# Substitutions in a minibinder against RNA polymerase subunit sigma-24

The surface covered by the binder spanned two mostly helical regions of the Actinomycetes RNA polymerase subunit sigma-24, along with a loop between them. It mixed aliphatic and aromatic side chains with charged ones. In the starting design, an 81-residue minibinder, helices 1 and 2 lay against the target's N-terminal helices, while helix 3 ran from there past the loop and along the C-terminal region.

Target sequence: MTDVAELYARHRLPLTRLAVAMLGDLASAEDAVQEVFVKLWSRAELLEKVASPSAYLRTAVVNRARSVQRRRKTEREYRALFVPDVEPAEATAMVPLEYREVAVAVRELPMRQREVLALRYWADLSEADIAQTLGITRGTVKSAASRGMRTLTERLKN

Starting binder sequence: MKLTEAELLALLARLFREIQAELRSPDGDPARLEALKAELKSVARQLFEIDAASPEYYAFYGRLLNNIIRRQNGLPPDDDD

The predicted pose of the binder on its target:
Amino acid sequence: MTDVAELYARHRLPLTRLAVAMLGDLASAEDAVQEVFVKLWSRAELLEKVASPSAYLRTAVVNRARSVQRRRKTEREYRALFVPDVEPAEATAMVPLEYREVAVAVRELPMRQREVLALRYWADLSEADIAQTLGITRGTVKSAASRGMRTLTERLKN
Amino acid sequence: MKLTEAELLALLARLFREIQAELRSPDGDPARLEALKAELKSVARQLFEIDAASPEYYAFYGRLLNNIIRRQNGLPPDDDD
């Protein structure tokens, strides 16, 4: 039977990449993945009941990342009077030079658009699976993806 | 002294077992649990830095950028190939 430590070792890279795409910085991404696995430690038997442990872990990471983003939005709105909205670019600084412009643009997308594009391109999920993961309609997935791609396309003209 | 990836994974596995034991103990110490989580975070960061040196870690940006370029040229996305 797969244990939680083995799952962490095997899945940490793809889950952290997904979390970075959603959250925009390494520190928050590491925290989100760690908290998913900390919570799983007391409930490891749940993994024996799921058809796909990797799908379960992706959903858990997405949900944790959404919780972090909701908290950040509240904190930014509270602090908006004195502090810029843009997070530090430390995770972007680690990105290879040829990808830095697109990485910055993705980080600056509205949350729903960033979630949809991250799930589509990083996790390679279908529109139906993205809709199920986020609890939204497929039409909303398609619309968010289209708006996100338009924004990225416009920002990368220069 | 930097730990190798294998040493970091072994330490990670040990930290997970210690955290699990602490969570399951009726006499678990919240301060020890937080120290173990902090140590796990440090190990995870070191593993991530090894991973982030790999071009494969960033491969999804290449696929996304390709589809941005295709859109700029009026082409459909290249997602199913």

All structures and outcomes were computed predictions, and none was measured. Each trial was made on the best design up to that point, called the parent, and was compared with it.

Trial 1. When F48K and Y57E were applied to the binder, predicted binding went down. F48 in helix 2 had rested against target T16, L26 and M94, and Y57 in helix 3 against target L13 and R17. The variant could not be placed reliably, so its contacts were unknown. Replacing two packed rings with charges probably removed useful nonpolar surface, though neither substitution was tested alone. The starting design remained the parent.

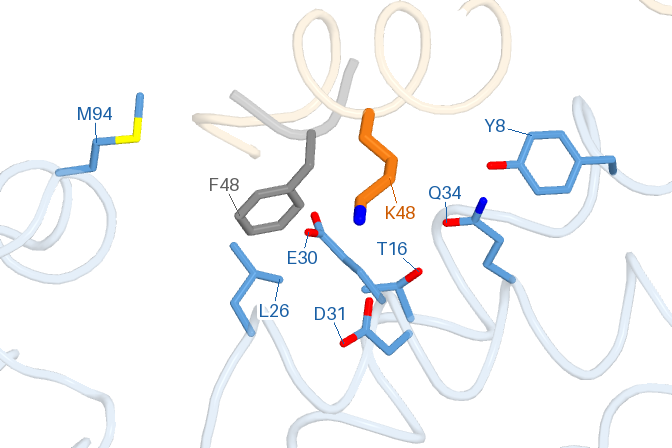
Binder F48K with target Y8, T16, L26, E30 and M94, showing the old side chain in gray, the new one in orange and target residues in blue. In every panel, a dashed line is a polar contact in that particular model; only those that persist from model to model count as bonds in the text.

Trial 2. The Y57P, R63N variant seemed, in the prediction, to bind less strongly than the parent. Both positions lay in helix 3, where Y57 had met target L13 and R17, and R63 had hydrogen-bonded to the backbone of target R120 and Y121. No dependable complex emerged. Proline may have disturbed the helix, and asparagine may have been too short to reach that backbone. The pair was dropped.

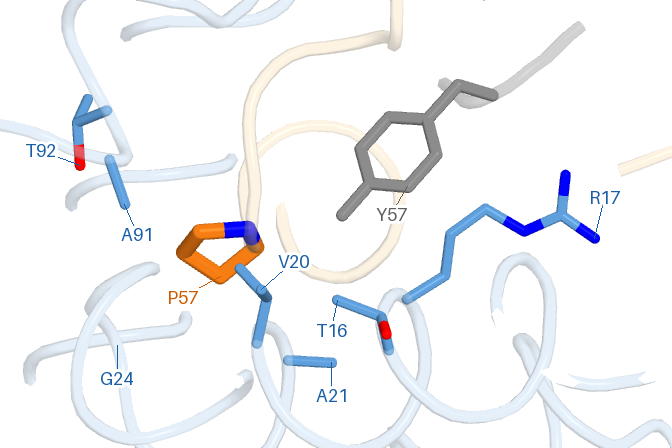
Binder Y57P, laid onto the parent's pose, near target T16, R17, V20 and A21.

Trial 3. Applied to the parent, N67V with Q72Y was predicted to disfavor binding. In helix 3, N67 had hydrogen-bonded to target Y121, and Q72 to the backbone of target T153. The variant's position on the target was uncertain. Valine has no polar side-chain group and tyrosine is much bulkier than glutamine, so either could have broken a hydrogen bond. Neither was kept.

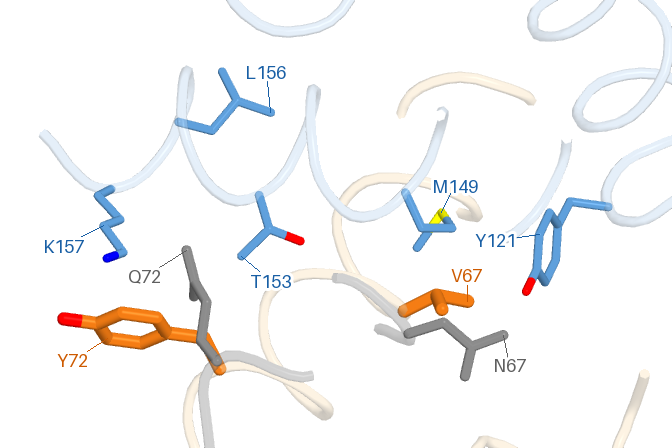
Binder N67V and Q72Y with target Y121, M149, T153, L156 and K157.

Trial 4. The binder bearing F60L was predicted to stick to the target better than the parent. In helix 3, phenylalanine had contacted target W122, whereas leucine touched both W122 and R17. Elsewhere, binder F48 gained contact with target L13, and binder E5 and D51 lost their salt bridges to target R12. The smaller, branched side chain may have fitted more comfortably between the tryptophan and the arginine. This variant became the parent.

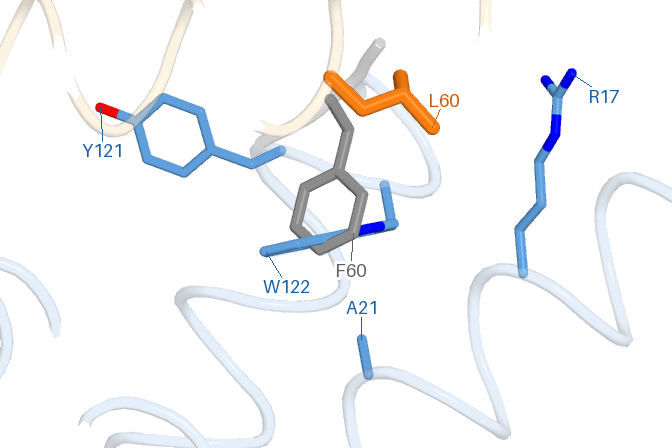
Binder F60L with target R17, A21, Y121 and W122.

Trial 5. For D51N, the predicted binding verdict was a large loss. In the parent, this helix 2 aspartate lay against target L13 and formed a salt bridge with target R17. Asparagine has nearly the same shape but no charge, and the variant found no convincing pose. The charge pair therefore appeared important to the interface, and D51 was retained.

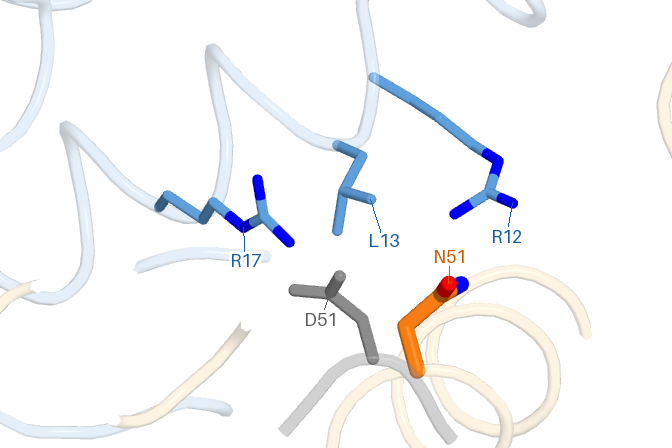
Binder D51N with target R12, L13 and R17.

Trial 6. The Y58R variant, modelled in complex with the target, was seemingly a stronger binder. The helix 3 tyrosine had leaned on P96 and Y99 in the target's loop. Arginine kept the proline contact and added a salt bridge to target E98, while binder R71 lost touch with target T153. A long aliphatic stem with a positive tip probably suited this partly nonpolar, partly acidic patch. Y58R was carried forward.

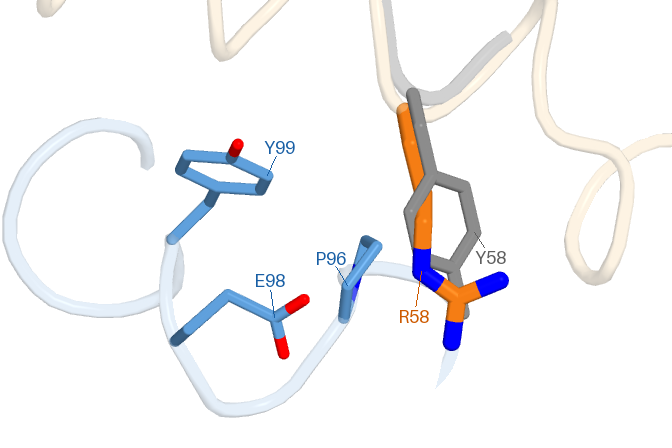
Binder Y58R with target P96, E98 and Y99.

Trial 7. With K41S and A44M applied to helix 2, computed binding fell. K41 had contacted target E30 and paired with target D31, but serine only grazed target Q34. Methionine pressed against target Y8 and Q34, where alanine had made little contact, and binder F16 lost target Y8 and F37. The missing salt bridge or crowding by methionine could each have been responsible. The parent stood.

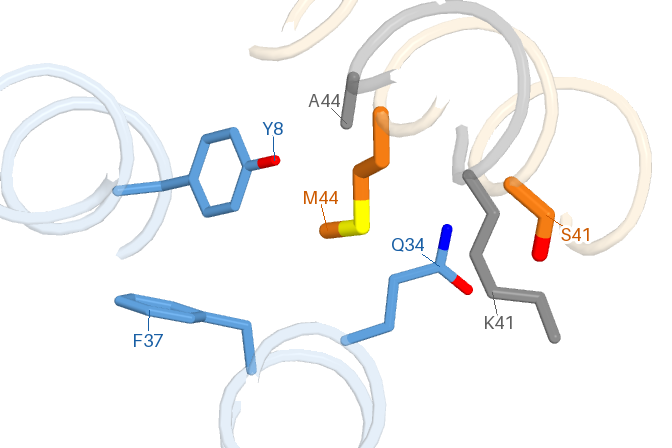
Binder K41S and A44M, with the parent laid onto the new pose, near target Y8, Q34 and F37.

Trial 8. The K41S, N67F variant appeared to bind less strongly than the parent when modelled. S41 hydrogen-bonded to target Q34 in place of the salt bridge to target D31, and F67 lay against target Y121 without asparagine's hydrogen bond. The new contacts apparently did not repay the old ones, although the cost could not be assigned to either position. Both substitutions were discarded.

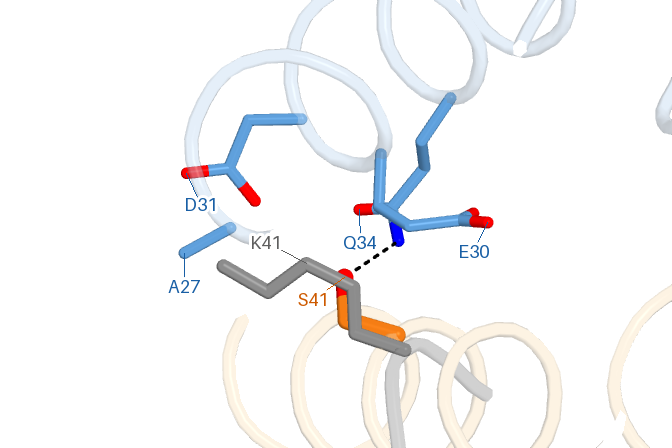
Binder K41S with target A27, E30, D31 and Q34.

Trial 9. Introduced into the parent, Y61R disfavored predicted binding. This helix 3 tyrosine had nestled among target V95, P96, Y99, A103 and W122. With arginine the pose shifted, and the side chain instead met target L26 and formed a salt bridge with target E30. The largely hydrophobic site probably accommodated a ring better than a charge, and the new salt bridge did not compensate. Y61 stayed.

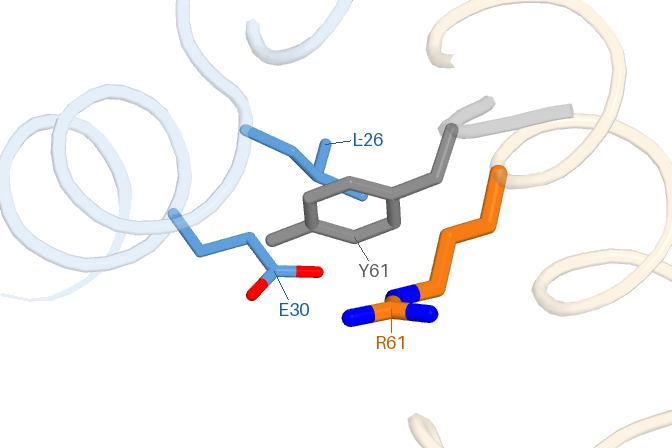
Binder Y61R, with the parent laid onto the new pose, near target L26 and E30.

Trial 10. The binder carrying F16V and Y57W was expected to hold the target far better than the parent. In helix 1, V16 kept contact with target V4, A5, Y8 and W41 but gave up F37. Nearby, binder Q20 gained target V4 and a hydrogen bond to the backbone of target W41, and binder L23 reached target S42. W57 retained target R17 and P96 and added a hydrogen bond to the backbone of target M94. This trial alone could not apportion the gain, and both substitutions entered the parent.

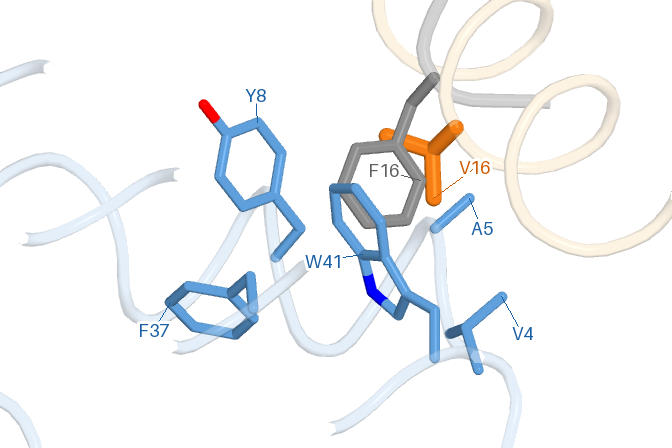
Binder F16V with target V4, A5, Y8, F37 and W41.

Trial 11. For the reversion W57Y, the computed verdict was that binding held about steady. Tyrosine also contacted target R17 and P96 and hydrogen-bonded to the backbone of target M94. Binder E56 lost its salt bridge to target R17 at no evident cost. Since either ring served, the preceding gain was attributable mainly to F16V, perhaps because valine let helix 1 settle more closely. The parent kept W57.

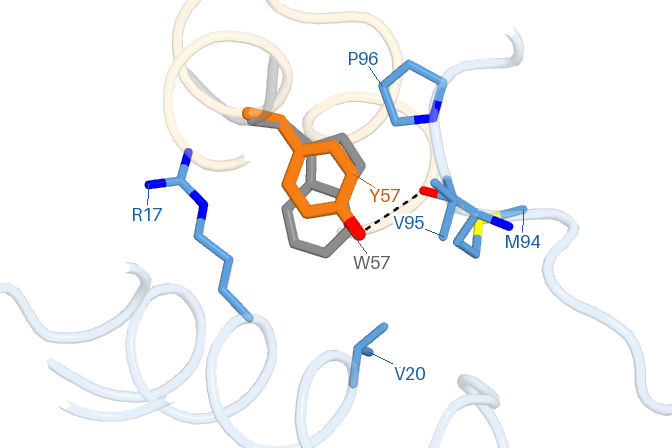
Binder W57Y with target R17, V20, M94, V95 and P96.

Trial 12. Modelled with the target, the L64P, N67A variant looked like a far weaker binder. L64 had filled a site lined by target V102, Y121, W122, M149 and L152, and proline no longer reached the last two. A67 touched target Y121 but lacked the hydrogen bond. Proline within helix 3 probably added backbone strain to the lost packing, though its share was not isolated. The parent was unchanged.

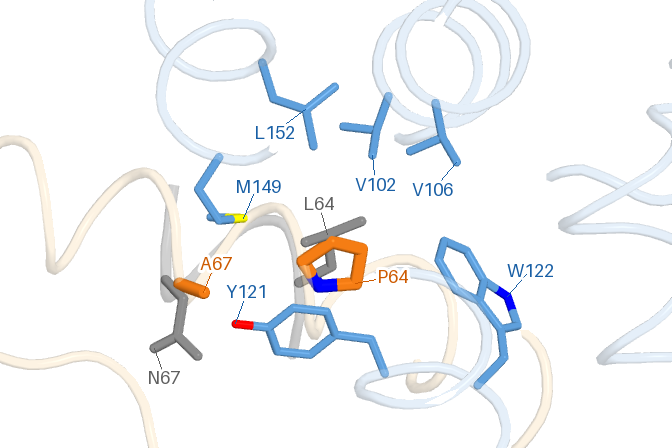
Binder L64P and N67A with target V102, Y121, W122, M149 and L152.

Trial 13. When Q20F and D79R were applied, predicted binding stayed roughly flat. F20 in helix 1 still met target V4 and W41, without glutamine's hydrogen bond to the target backbone. In the binder's C-terminal loop, R79 exchanged a salt bridge to target R120 for one to target D124, while sitting near the like charge of R120. Either both positions were tolerant or their effects cancelled. The pair was not adopted.

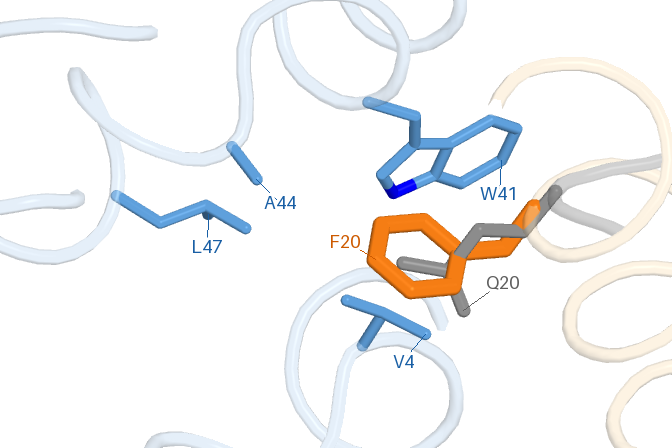
Binder Q20F with target V4, W41, A44 and L47.

Trial 14. The L12W variant seemed to bind less strongly than the parent in the model. The helix 1 leucine had touched target Y8 and R12. Tryptophan spread across target V4, A5, Y8, F37 and W41 and hydrogen-bonded to target Q34, but binder V16 lost target V4, A5 and Y8. Despite its wider reach, the large ring apparently displaced its neighbor from a better fit. It was set aside.

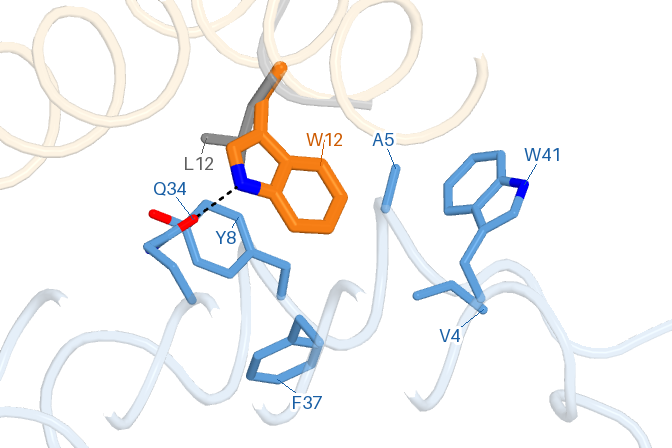
Binder L12W, with the parent laid onto the new pose, near target V4, A5, Y8, Q34, F37 and W41.

Trial 15. Applied to the parent, L60D was predicted to disfavor binding heavily. Leucine had sat against target R17 and W122, and the aspartate variant yielded no trustworthy arrangement. Although an arginine was close by, stripping water from a carboxylate beside the tryptophan probably cost more than a charge pair could return. L60 was kept.

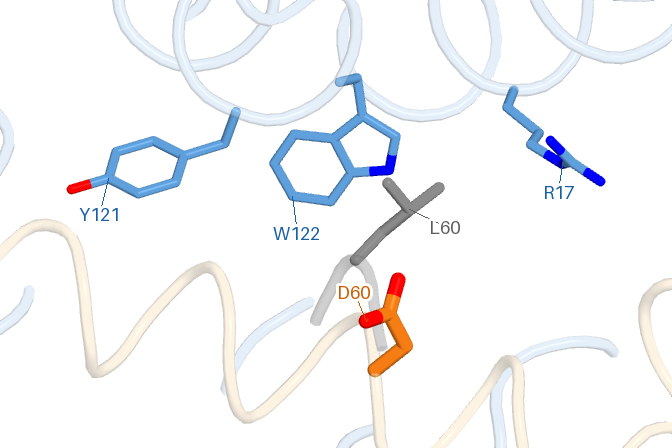
Binder L60D, laid onto the parent's pose, near target R17, Y121 and W122.

Trial 16. The binder bearing L12A and W57Y was computed to stick better than the parent. A12 only brushed target Y8 and no longer reached target R12. Y57 kept target R17 and P96 without the hydrogen bond to target M94, and binder Y61 gained target P96. Because W57Y alone had been neutral on this parent, L12A was the likely source of the gain, possibly by leaving helix 1 more room. Both were carried forward.

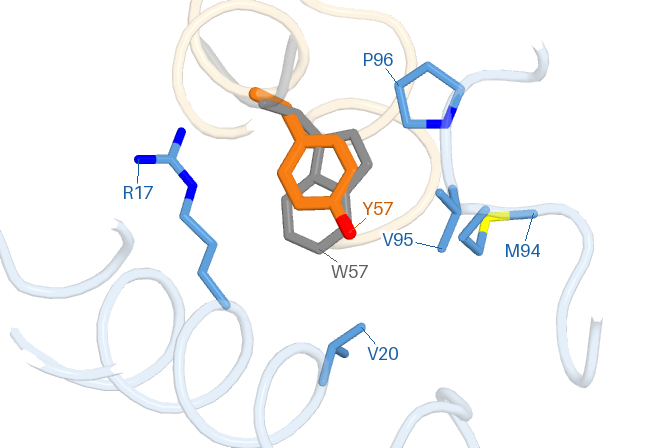
Binder W57Y with target R17, V20, M94, V95 and P96.

Trial 17. For L60F, the verdict was that predicted binding worsened. Both side chains touched target R17 and W122, so the contacts did not explain the difference. The result agreed with trial 4 in a different background, suggesting a preference for leucine's size or shape. Leucine remained in the parent.

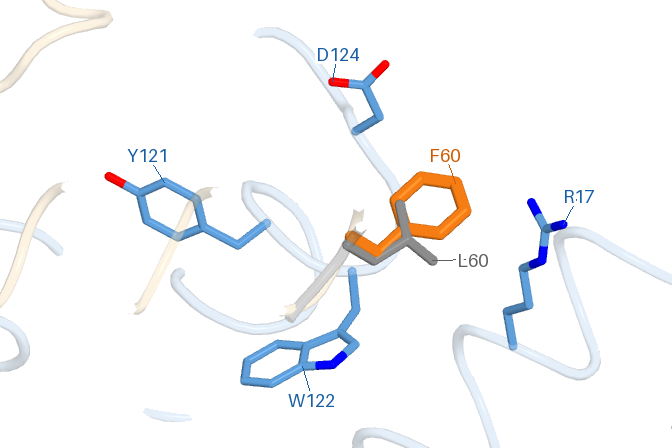
Binder L60F with target R17, Y121, W122 and D124.

Trial 18. The R63E, L65F variant, modelled in the complex, was seemingly little different as a binder. In helix 3, E63 stayed against target Y121 but lost the hydrogen bond to the backbone of target R120 and the salt bridge to target D124. It also removed a positive charge from beside R120. F65 kept target Y99 and added V102. These gains and losses may have balanced, and the parent was retained.

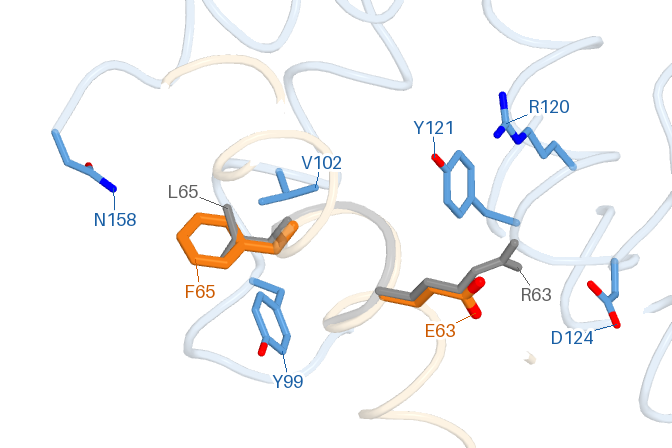
Binder R63E and L65F with target Y99, V102, R120, Y121 and D124.

Trial 19. When D51F and D79Y were applied, predicted binding dropped sharply. F51 lay against target L13 and R17, and Y79 against target R120, so each traded a salt bridge for packing. Binder F48 and A52 also lost target M94. Given trials 5 and 13, the missing charge at position 51 was the likelier cause, though this pair did not isolate it. Neither substitution was kept.

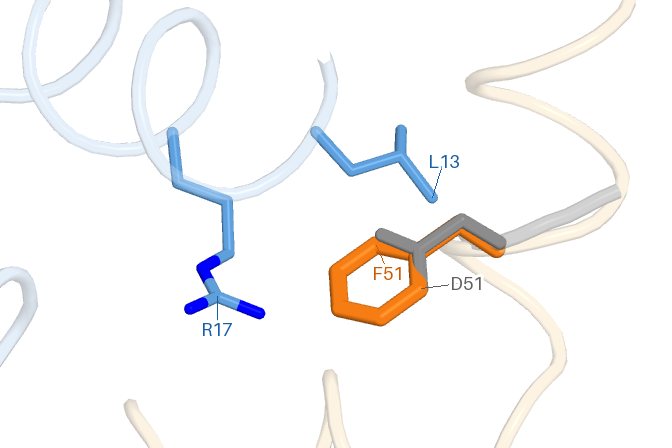
Binder D51F with target L13 and R17.

The best design overall came from trial 16. It differed from the start by L12A, F16V, Y58R and F60L, had a confidently modelled interface, and was predicted to bind far better.

Final binder sequence: MKLTEAELLALAARLVREIQAELRSPDGDPARLEALKAELKSVARQLFEIDAASPEYRALYGRLLNNIIRRQNGLPPDDDD

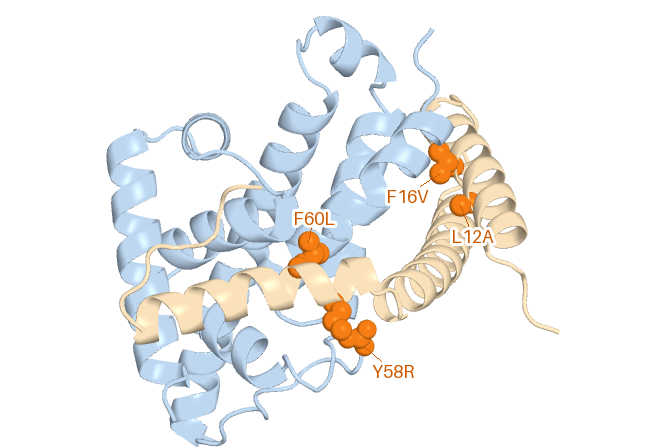
The whole final complex, with the target in pale blue, the binder in pale orange and the side chains that differ from the start as orange spheres.

The predictions favored a binder that surrounded target R17 with an aspartate at position 51, leucine at 60 and either tyrosine or tryptophan at 57. Binder Y61 and L64 carried the hydrophobic interface from the target's loop past W122 to M149 and L152, while binder F48 covered the patch around target L13, T16 and L26. Arginine at binder position 58 complemented target E98. Binder K41 and N67 supplied polar links to target D31 and Y121, although they, like F48 and L64, were changed only in pairs. On helix 1, small nonpolar side chains were favored opposite target Y8 and its neighbors, with alanine at 12 and valine at 16. Binder positions 20, 63, 65 and 79 appeared more forgiving in the pairs that left the ranking steady.

The predictions argued against removing the charge at 51, putting charges into the hydrophobic sites at 60 and 61, and placing bulky rings at 12, 16 or 60. Both variants with proline in helix 3 also ranked below their parents. Against this target, fit and well-placed charge appeared to matter more than how widely a single side chain could reach.